Student: The target is a bacterial HTH hxlR-type domain-containing protein, and the starting design is an 87-residue minibinder.

Target sequence: MPGRPVRGSDTGRPLMAALDLFGRRWVLRIVWELRDGPVGFRALQQRCDNMSSSVLRQRLTELLEARIVTQQPDTTYTLSELGHEAHQALRPLADWSEKWSQP

Starting design: GKAEEVAEARRRWEEQKAAARRKAEEIAAEGGPEALATLIRLYLLMVLEKNAFYNYLDRVLGVNTDDEDDDDEDFFAFMRSLISRLL

Structure prediction before any mutation:
């Protein structure tokens, strides 16, 4: 907003949108599975425990609209630059959850 | 049988959400410089627990949960409202 900073509203709205998106089932898993480069739809589905095709398609649409994921000309999916930044921001939680799930 | 195991799993998930809600309220009420980060961690942990719960229903108990994605929205919207107040 010109004239004065609107504290919280500028920072908070992107954060709230990110939490809403990442709170949807499979979204965090999809971002994680795309961390190492382009993956095709069926391969991604398999990496995500053979999740429903209709749900995977919906999540990918949401991630594409959010610019977290991009689709390559060969139809594979990859993280955008923004998506890589999101993955890095989530990495400490993933590391903690991995330790918590092991004896 | 399976029906009892499904009911028990759903009861445990409701208990997890209730406990997380109480913890989130305590964190928000105490406040301080770490409260926002702690609430975000708790929020994301509960997303992972939700995913594990529905995977257990699907994979172990054979329950189709494709249509249950929004069933927990009241809880997650509440969590987001607490985070929003601390921004």

How does it sit?

Tutor: All structures and binding effects here are computed, not measured. The binder's second helix lies along the target's Leu19, Gly23, Arg25 and Leu93. The following loop also reaches the target's Arg25, and the third helix meets its Met16, Asp20 and Arg59. Each step modifies the incumbent, the best binder so far, and is compared with it.

Student: What does Ile40Trp/Thr65Tyr do? The binder's Ile40, in helix 2, grazes the target's Leu15 and Leu19, while its loop residue Thr65 hydrogen-bonds to the target's Arg25.

Tutor: It ranks lower, and we keep the start. No reliable bound arrangement emerges. Either large ring might be hard to accommodate, but their effects cannot be separated.

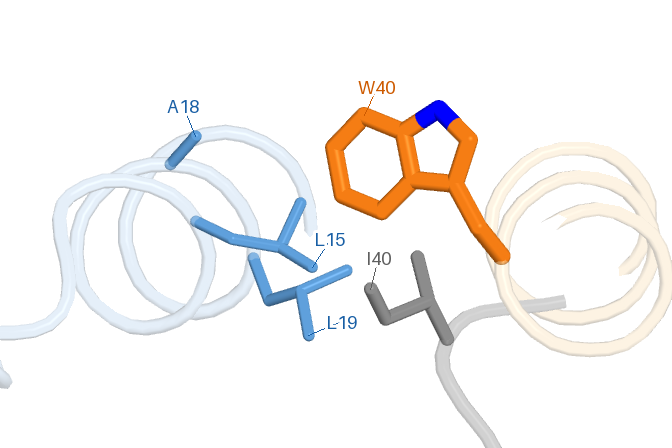
Ile40Trp beside the target's Leu15, Ala18 and Leu19, with the old side chain gray, the new one orange and target residues blue. Dashes in these pictures mark polar contacts in a single prediction; the text counts only contacts that most of the models share.

Student: And Glu49Lys/Asp69Glu/Ser84Pro? Glu49 skims the target's Trp100, and Ser84 its Met16. Asp69 bonds to the target's Arg25 backbone and forms a salt bridge with its Arg59.

Tutor: Predicted binding is essentially unchanged, so the start stays. Glu69 preserves both interactions, suggesting that either acid serves. Lys49 has no lasting contact, and Pro84 rests on the target's Met16.

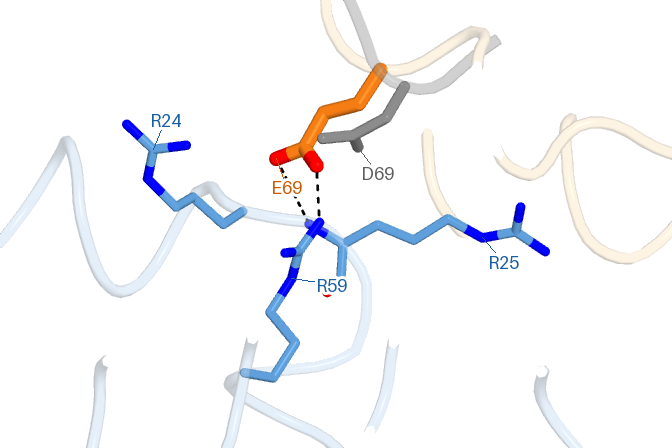
Asp69Glu with the target's Arg24, Arg25 and Arg59.

Student: The binder's own Arg59, in helix 2, lies against the target's Asp49 and hydrogen-bonds to its backbone. What about Arg59Lys?

Tutor: It ranks about level and is not kept. Lysine only brushes the target's Asp49, so that hydrogen bond seems to contribute little.

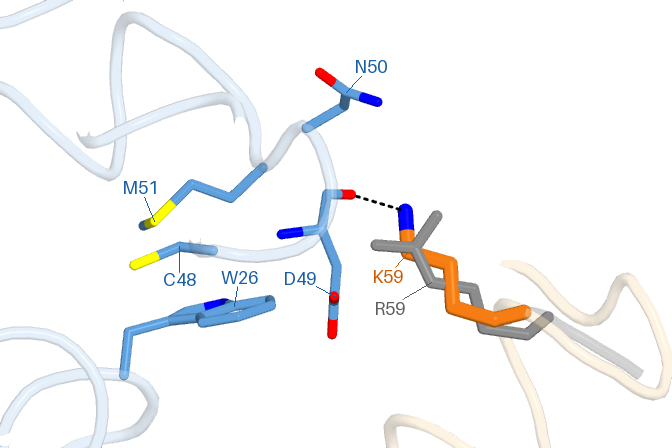
Arg59Lys near the target's Cys48, Asp49 and Asn50.

Student: How does Glu49Tyr fare, where the glutamate skims the target's Trp100?

Tutor: Predicted binding hardly moves, and the start remains. The tyrosine settles against that tryptophan, but the extra contact brings no evident benefit.

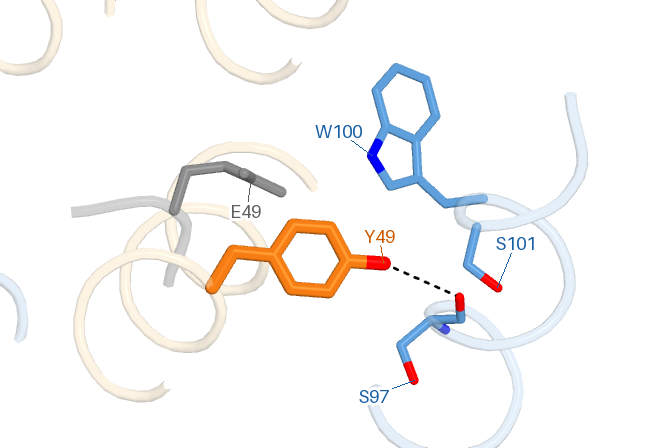
Glu49Tyr beside the target's Ser97, Trp100 and Ser101.

Student: Consider Leu45Gln/Lys50Arg, both in helix 2. Leu45 rests on the target's Trp96, and Lys50 hydrogen-bonds to its Gly23 backbone.

Tutor: The pair is predicted to boost binding and becomes the incumbent. Gln45 loses the tryptophan contact. Arg50 keeps the hydrogen bond and also lies along the target's Arg25, while the binder's Asp69 and Asp70 gain salt bridges to the target's Arg24. A better fit to this basic loop may explain it, though neither replacement is tested alone.

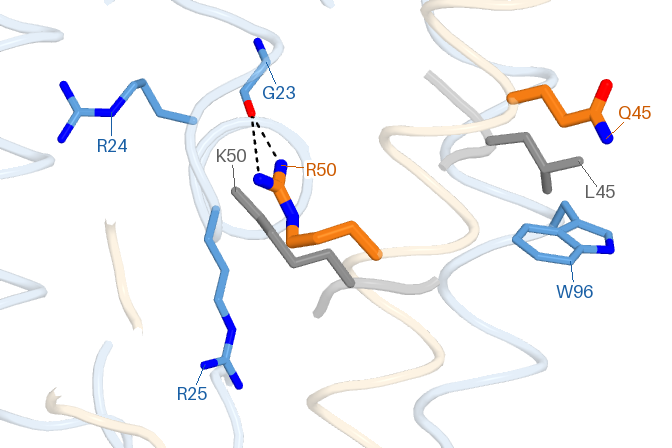
Leu45Gln/Lys50Arg with the target's Gly23, Arg24, Arg25 and Trp96.

Student: Val47, also in helix 2, sits against the target's Gly23. What happens with Val47Tyr?

Tutor: Predicted binding is sharply reduced, and the incumbent stands. The binder finds no dependable placement. Glycine lets a helix approach closely, probably leaving room for valine but not for an aromatic ring.

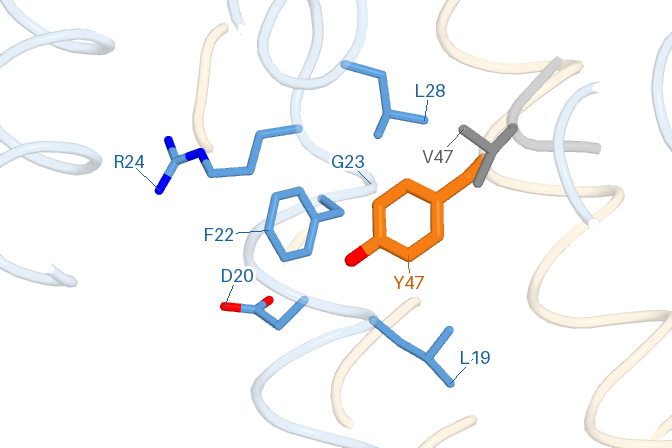
Val47Tyr amid the target's Leu19, Phe22, Gly23 and Leu28.

Student: And Asp66Glu? This loop aspartate lightly touches the target's Ser52 and Val55.

Tutor: The rank is much the same, so Asp66 stays. The longer acid hydrogen-bonds to the target's Ser52, but the salt bridges to its Arg24 disappear, perhaps cancelling any gain.

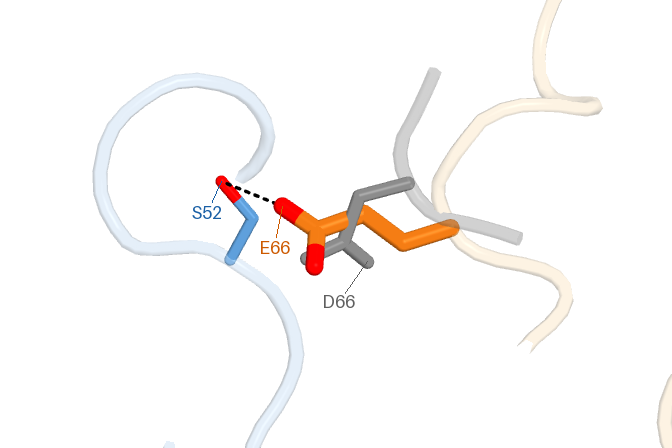
Asp66Glu beside the target's Ser52.

Student: What about Arg50Asn/Tyr54Arg? Both original residues lie against the target's Arg25, and Arg50 bonds to its Gly23 backbone.

Tutor: Predicted binding is about the same, and neither is adopted. Asn50 makes no steady contact, while Arg54 lies against the target's Arg25 despite their like charges. The binder's Asn55 regains a hydrogen bond to that arginine, which may compensate. Arg50 appears dispensable in this combination.

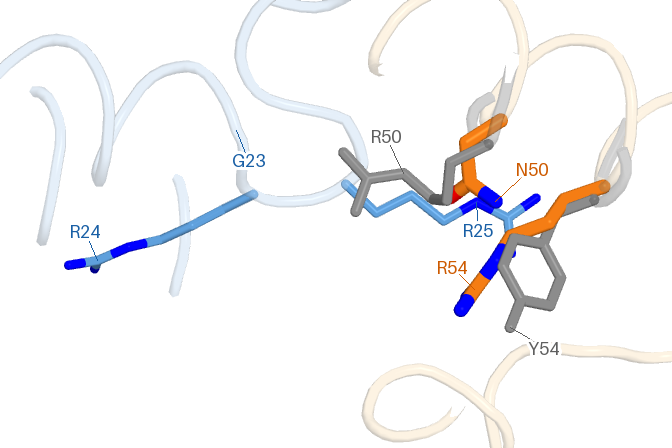
Arg50Asn/Tyr54Arg with the target's Gly23, Arg24 and Arg25.

Student: Take Leu44Ile/Asn55Arg/Arg59Leu, along helix 2. Leu44 contacts the target's Leu93, Asn55 grazes its Arg25 and Asp49, and the binder's Arg59 leans on that same aspartate.

Tutor: This ranks higher, and all three are carried forward. Ile44 retains the leucine contact. Arg55 forms a salt bridge with the target's Asp49, although it also nears the target's Arg29, and Leu59 only skims the aspartate. Position 55 may be a better place for the positive charge, but the credit cannot be divided.

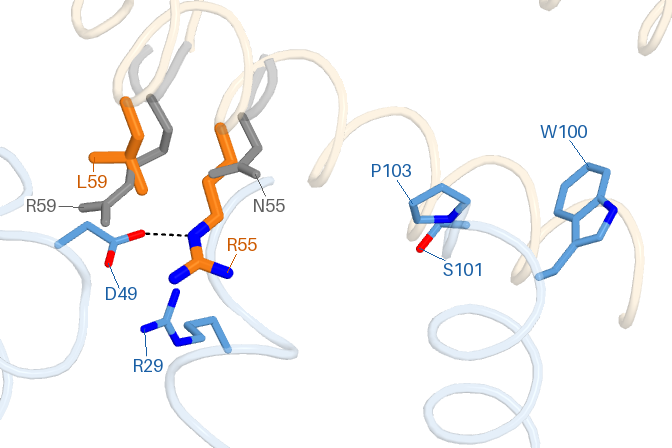
Asn55Arg/Arg59Leu with target residues including Arg29 and Asp49.

Student: What of Ile40Gly/Leu48Tyr/Arg80Gly? Ile40 grazes the target's Leu15 and Leu19, and Leu48 meets its Leu93 and Ser97. Arg80, in helix 3, covers the target's Met16 and Leu19 and pairs with its Asp20.

Tutor: It ranks far lower, leaving the incumbent in place. Gly40 makes no lasting contact, Gly80 loses the salt bridge and most of the packing, and Tyr48 meets the target's Leu28 and Ala94. Glycines also tend to destabilize helices, so several causes are plausible.

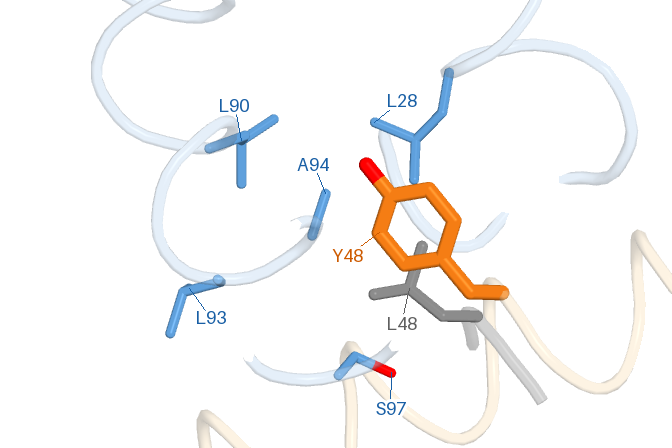
Leu48Tyr among the target's Leu28, Leu93, Ala94 and Ser97.

Student: And Leu48Lys/Thr65Tyr/Glu68Gly? Leu48 meets the target's Leu93 and Ser97. In the binder's loop, Thr65 hydrogen-bonds to the target's Arg25 and Glu68 brushes it.

Tutor: The set is predicted to diminish binding and is dropped. Lys48 brings a charge beside the target's nonpolar Leu28 and Ala94, Tyr65 loses the hydrogen bonding, and Gly68 just reaches the target's Val55. The binder's Asp69 also loses its salt bridge to the target's Arg59. Any of these could matter.

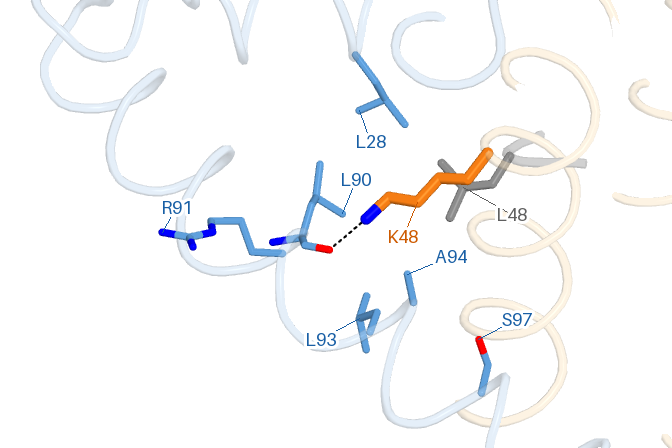
Leu48Lys among the target's Leu28, Leu93, Ala94 and Ser97.

Student: Asn51, in helix 2, makes only glancing contact with the target's Arg25 and Trp26. What does Asn51Asp do?

Tutor: Predicted binding is improved, giving a new incumbent. Asp51 nestles against both residues and hydrogen-bonds to the tryptophan's backbone. The binder's Arg50 gains a bond to the target's Arg24 backbone, and its Tyr54 reaches the tryptophan. A carboxylate accepts hydrogen bonds well and probably suits these positive surroundings better than a neutral amide.

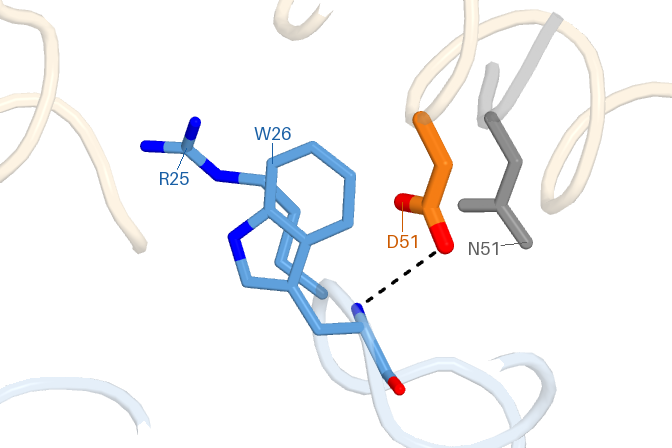
Asn51Asp beside the target's Arg25 and Trp26.

Student: How about Tyr43Lys? This helix 2 tyrosine covers the target's Leu19 and Gly23 and hydrogen-bonds to the leucine's backbone.

Tutor: It ranks lower, so Tyr43 stays. Lysine merely skims the target's Leu19 and Asp20, and the binder's Arg80 and Ile83 lose contact with that leucine. A flexible, charged chain probably covers this nonpolar spot less well than a ring.

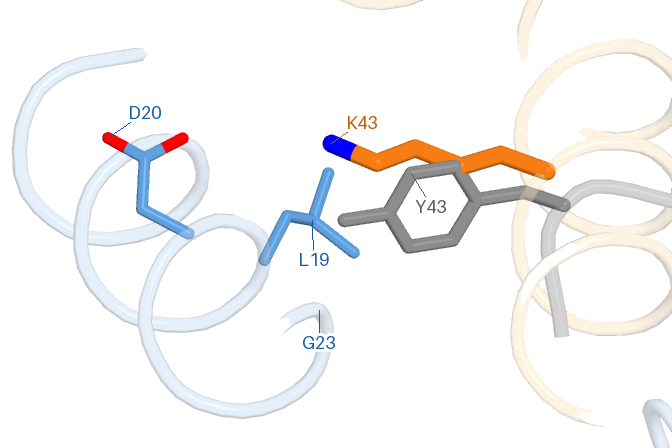
Tyr43Lys with the target's Leu19, Asp20 and Gly23.

Student: What happens with Tyr54Glu/Glu68Arg/Arg80Glu? Tyr54 lies against the target's Arg25 and Trp26, Glu68's backbone bonds to that arginine, and Arg80 pairs with the target's Asp20 while covering its Met16 and Leu19.

Tutor: Predicted binding is greatly reduced, and the incumbent holds. Glu54 gains a salt bridge to the target's Arg25 but leaves the tryptophan, and Arg68 loses the backbone bond. Glu80 faces the target's Asp20 with a like charge. That repulsion is a likely contributor, though it is not isolated.

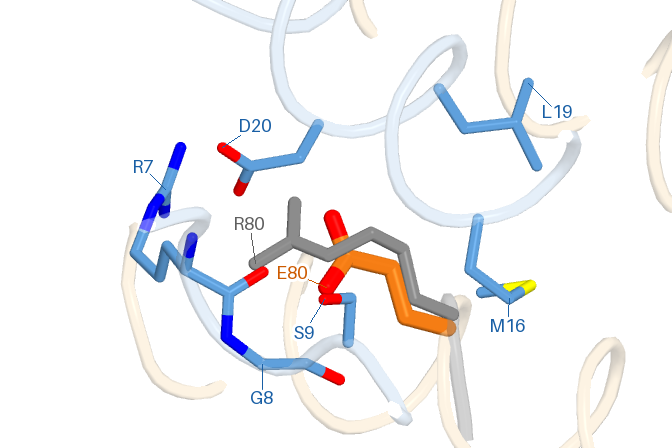
Arg80Glu near the target's Met16, Leu19 and Asp20.

Student: And Ile27Met/Arg41Tyr/Leu48Val? Neither Ile27, in helix 1, nor Arg41, in helix 2, steadily touches the target. Leu48 now rests on the target's Leu28.

Tutor: This ranks much lower and is discarded. Met27 stays out of contact, Tyr41 reaches the target's Leu93 and Trp96, and Val48 only grazes its Leu28 and Ser97. Valine may be too short, or the binder's fold may suffer; the contacts do not settle it.

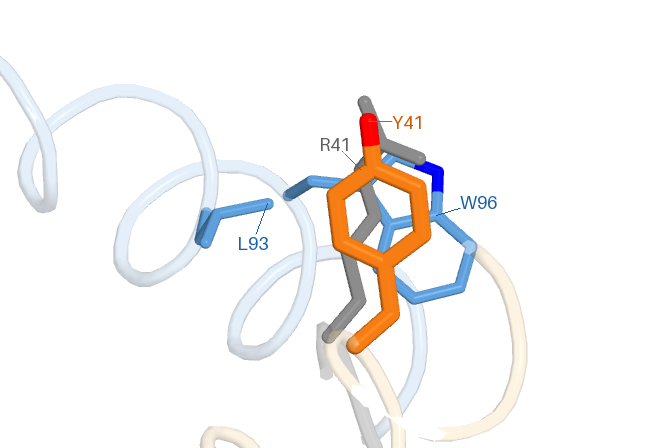
Arg41Tyr beside the target's Leu93 and Trp96.

Student: Asp71, in helix 3, has no lasting target contact. What about Asp71Glu?

Tutor: Predicted binding is effectively unchanged, and Asp71 remains. Glutamate keeps the charge and likewise stays clear of the target, which probably explains the indifference.

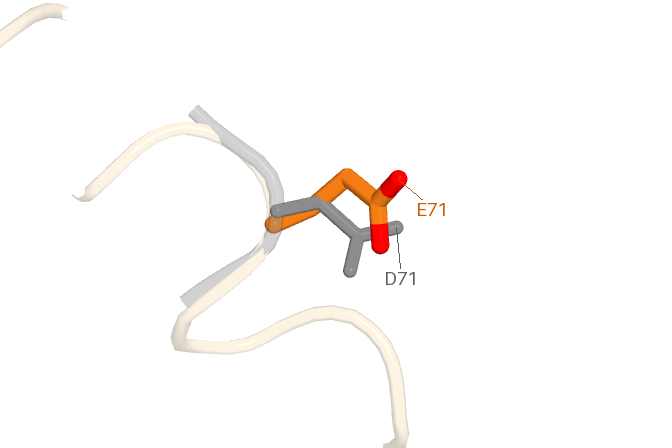
Asp71Glu, with no target residue close enough to be drawn.

Student: How does Ile40Val/Tyr43Phe fare? Ile40 grazes the target's Leu15 and Leu19, while Tyr43 covers its Leu19 and Gly23 and bonds to the Leu19 backbone.

Tutor: It ranks about level, so the incumbent stays. Val40 makes the same light contacts, and Phe43 keeps the packing without the hydrogen bond. Together with the lysine result, this suggests that the ring matters more than its hydroxyl.

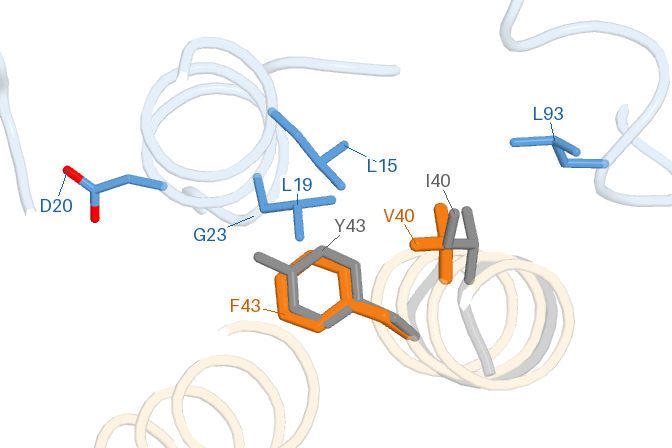
Ile40Val/Tyr43Phe with the target's Leu15, Leu19, Gly23 and Leu93.

Student: Which design is best overall?

Tutor: The one carrying Leu44Ile/Leu45Gln/Lys50Arg/Asn51Asp/Asn55Arg/Arg59Leu. It ranks far higher than the start, and its interface is predicted with confidence.

Final design: GKAEEVAEARRRWEEQKAAARRKAEEIAAEGGPEALATLIRLYIQMVLERDAFYRYLDLVLGVNTDDEDDDDEDFFAFMRSLISRLL

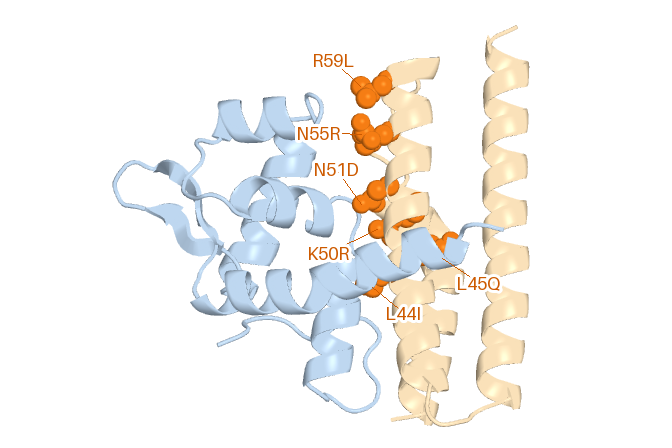
The final complex, with the target pale blue, the binder pale orange and side chains that differ from the start as orange spheres.

Student: What does this target want from a binder?

Tutor: The predictions favor an aromatic ring at binder position 43, over the target's Leu19, and a compact residue such as valine at 47, against its Gly23. They favor aspartate at 51, where the target's loop offers Arg25 and the backbone of Trp26. The binder's Arg50, Tyr54, Thr65 and an acid at 69 surround that loop, although 50 and 54 tolerate a joint change.

On evidence from combined replacements, they also favor leucine at 48 against the target's Leu28, arginine at 55 facing its Asp49, and arginine at 80 facing its Asp20. They disfavor a bulky ring at 47 and lysine at 43 and, less certainly, tyrosine at 65, glycine or glutamate at 80, and giving up Leu48. Extra contacts with the target's Trp100 or Ser52 bring no predicted gain on their own.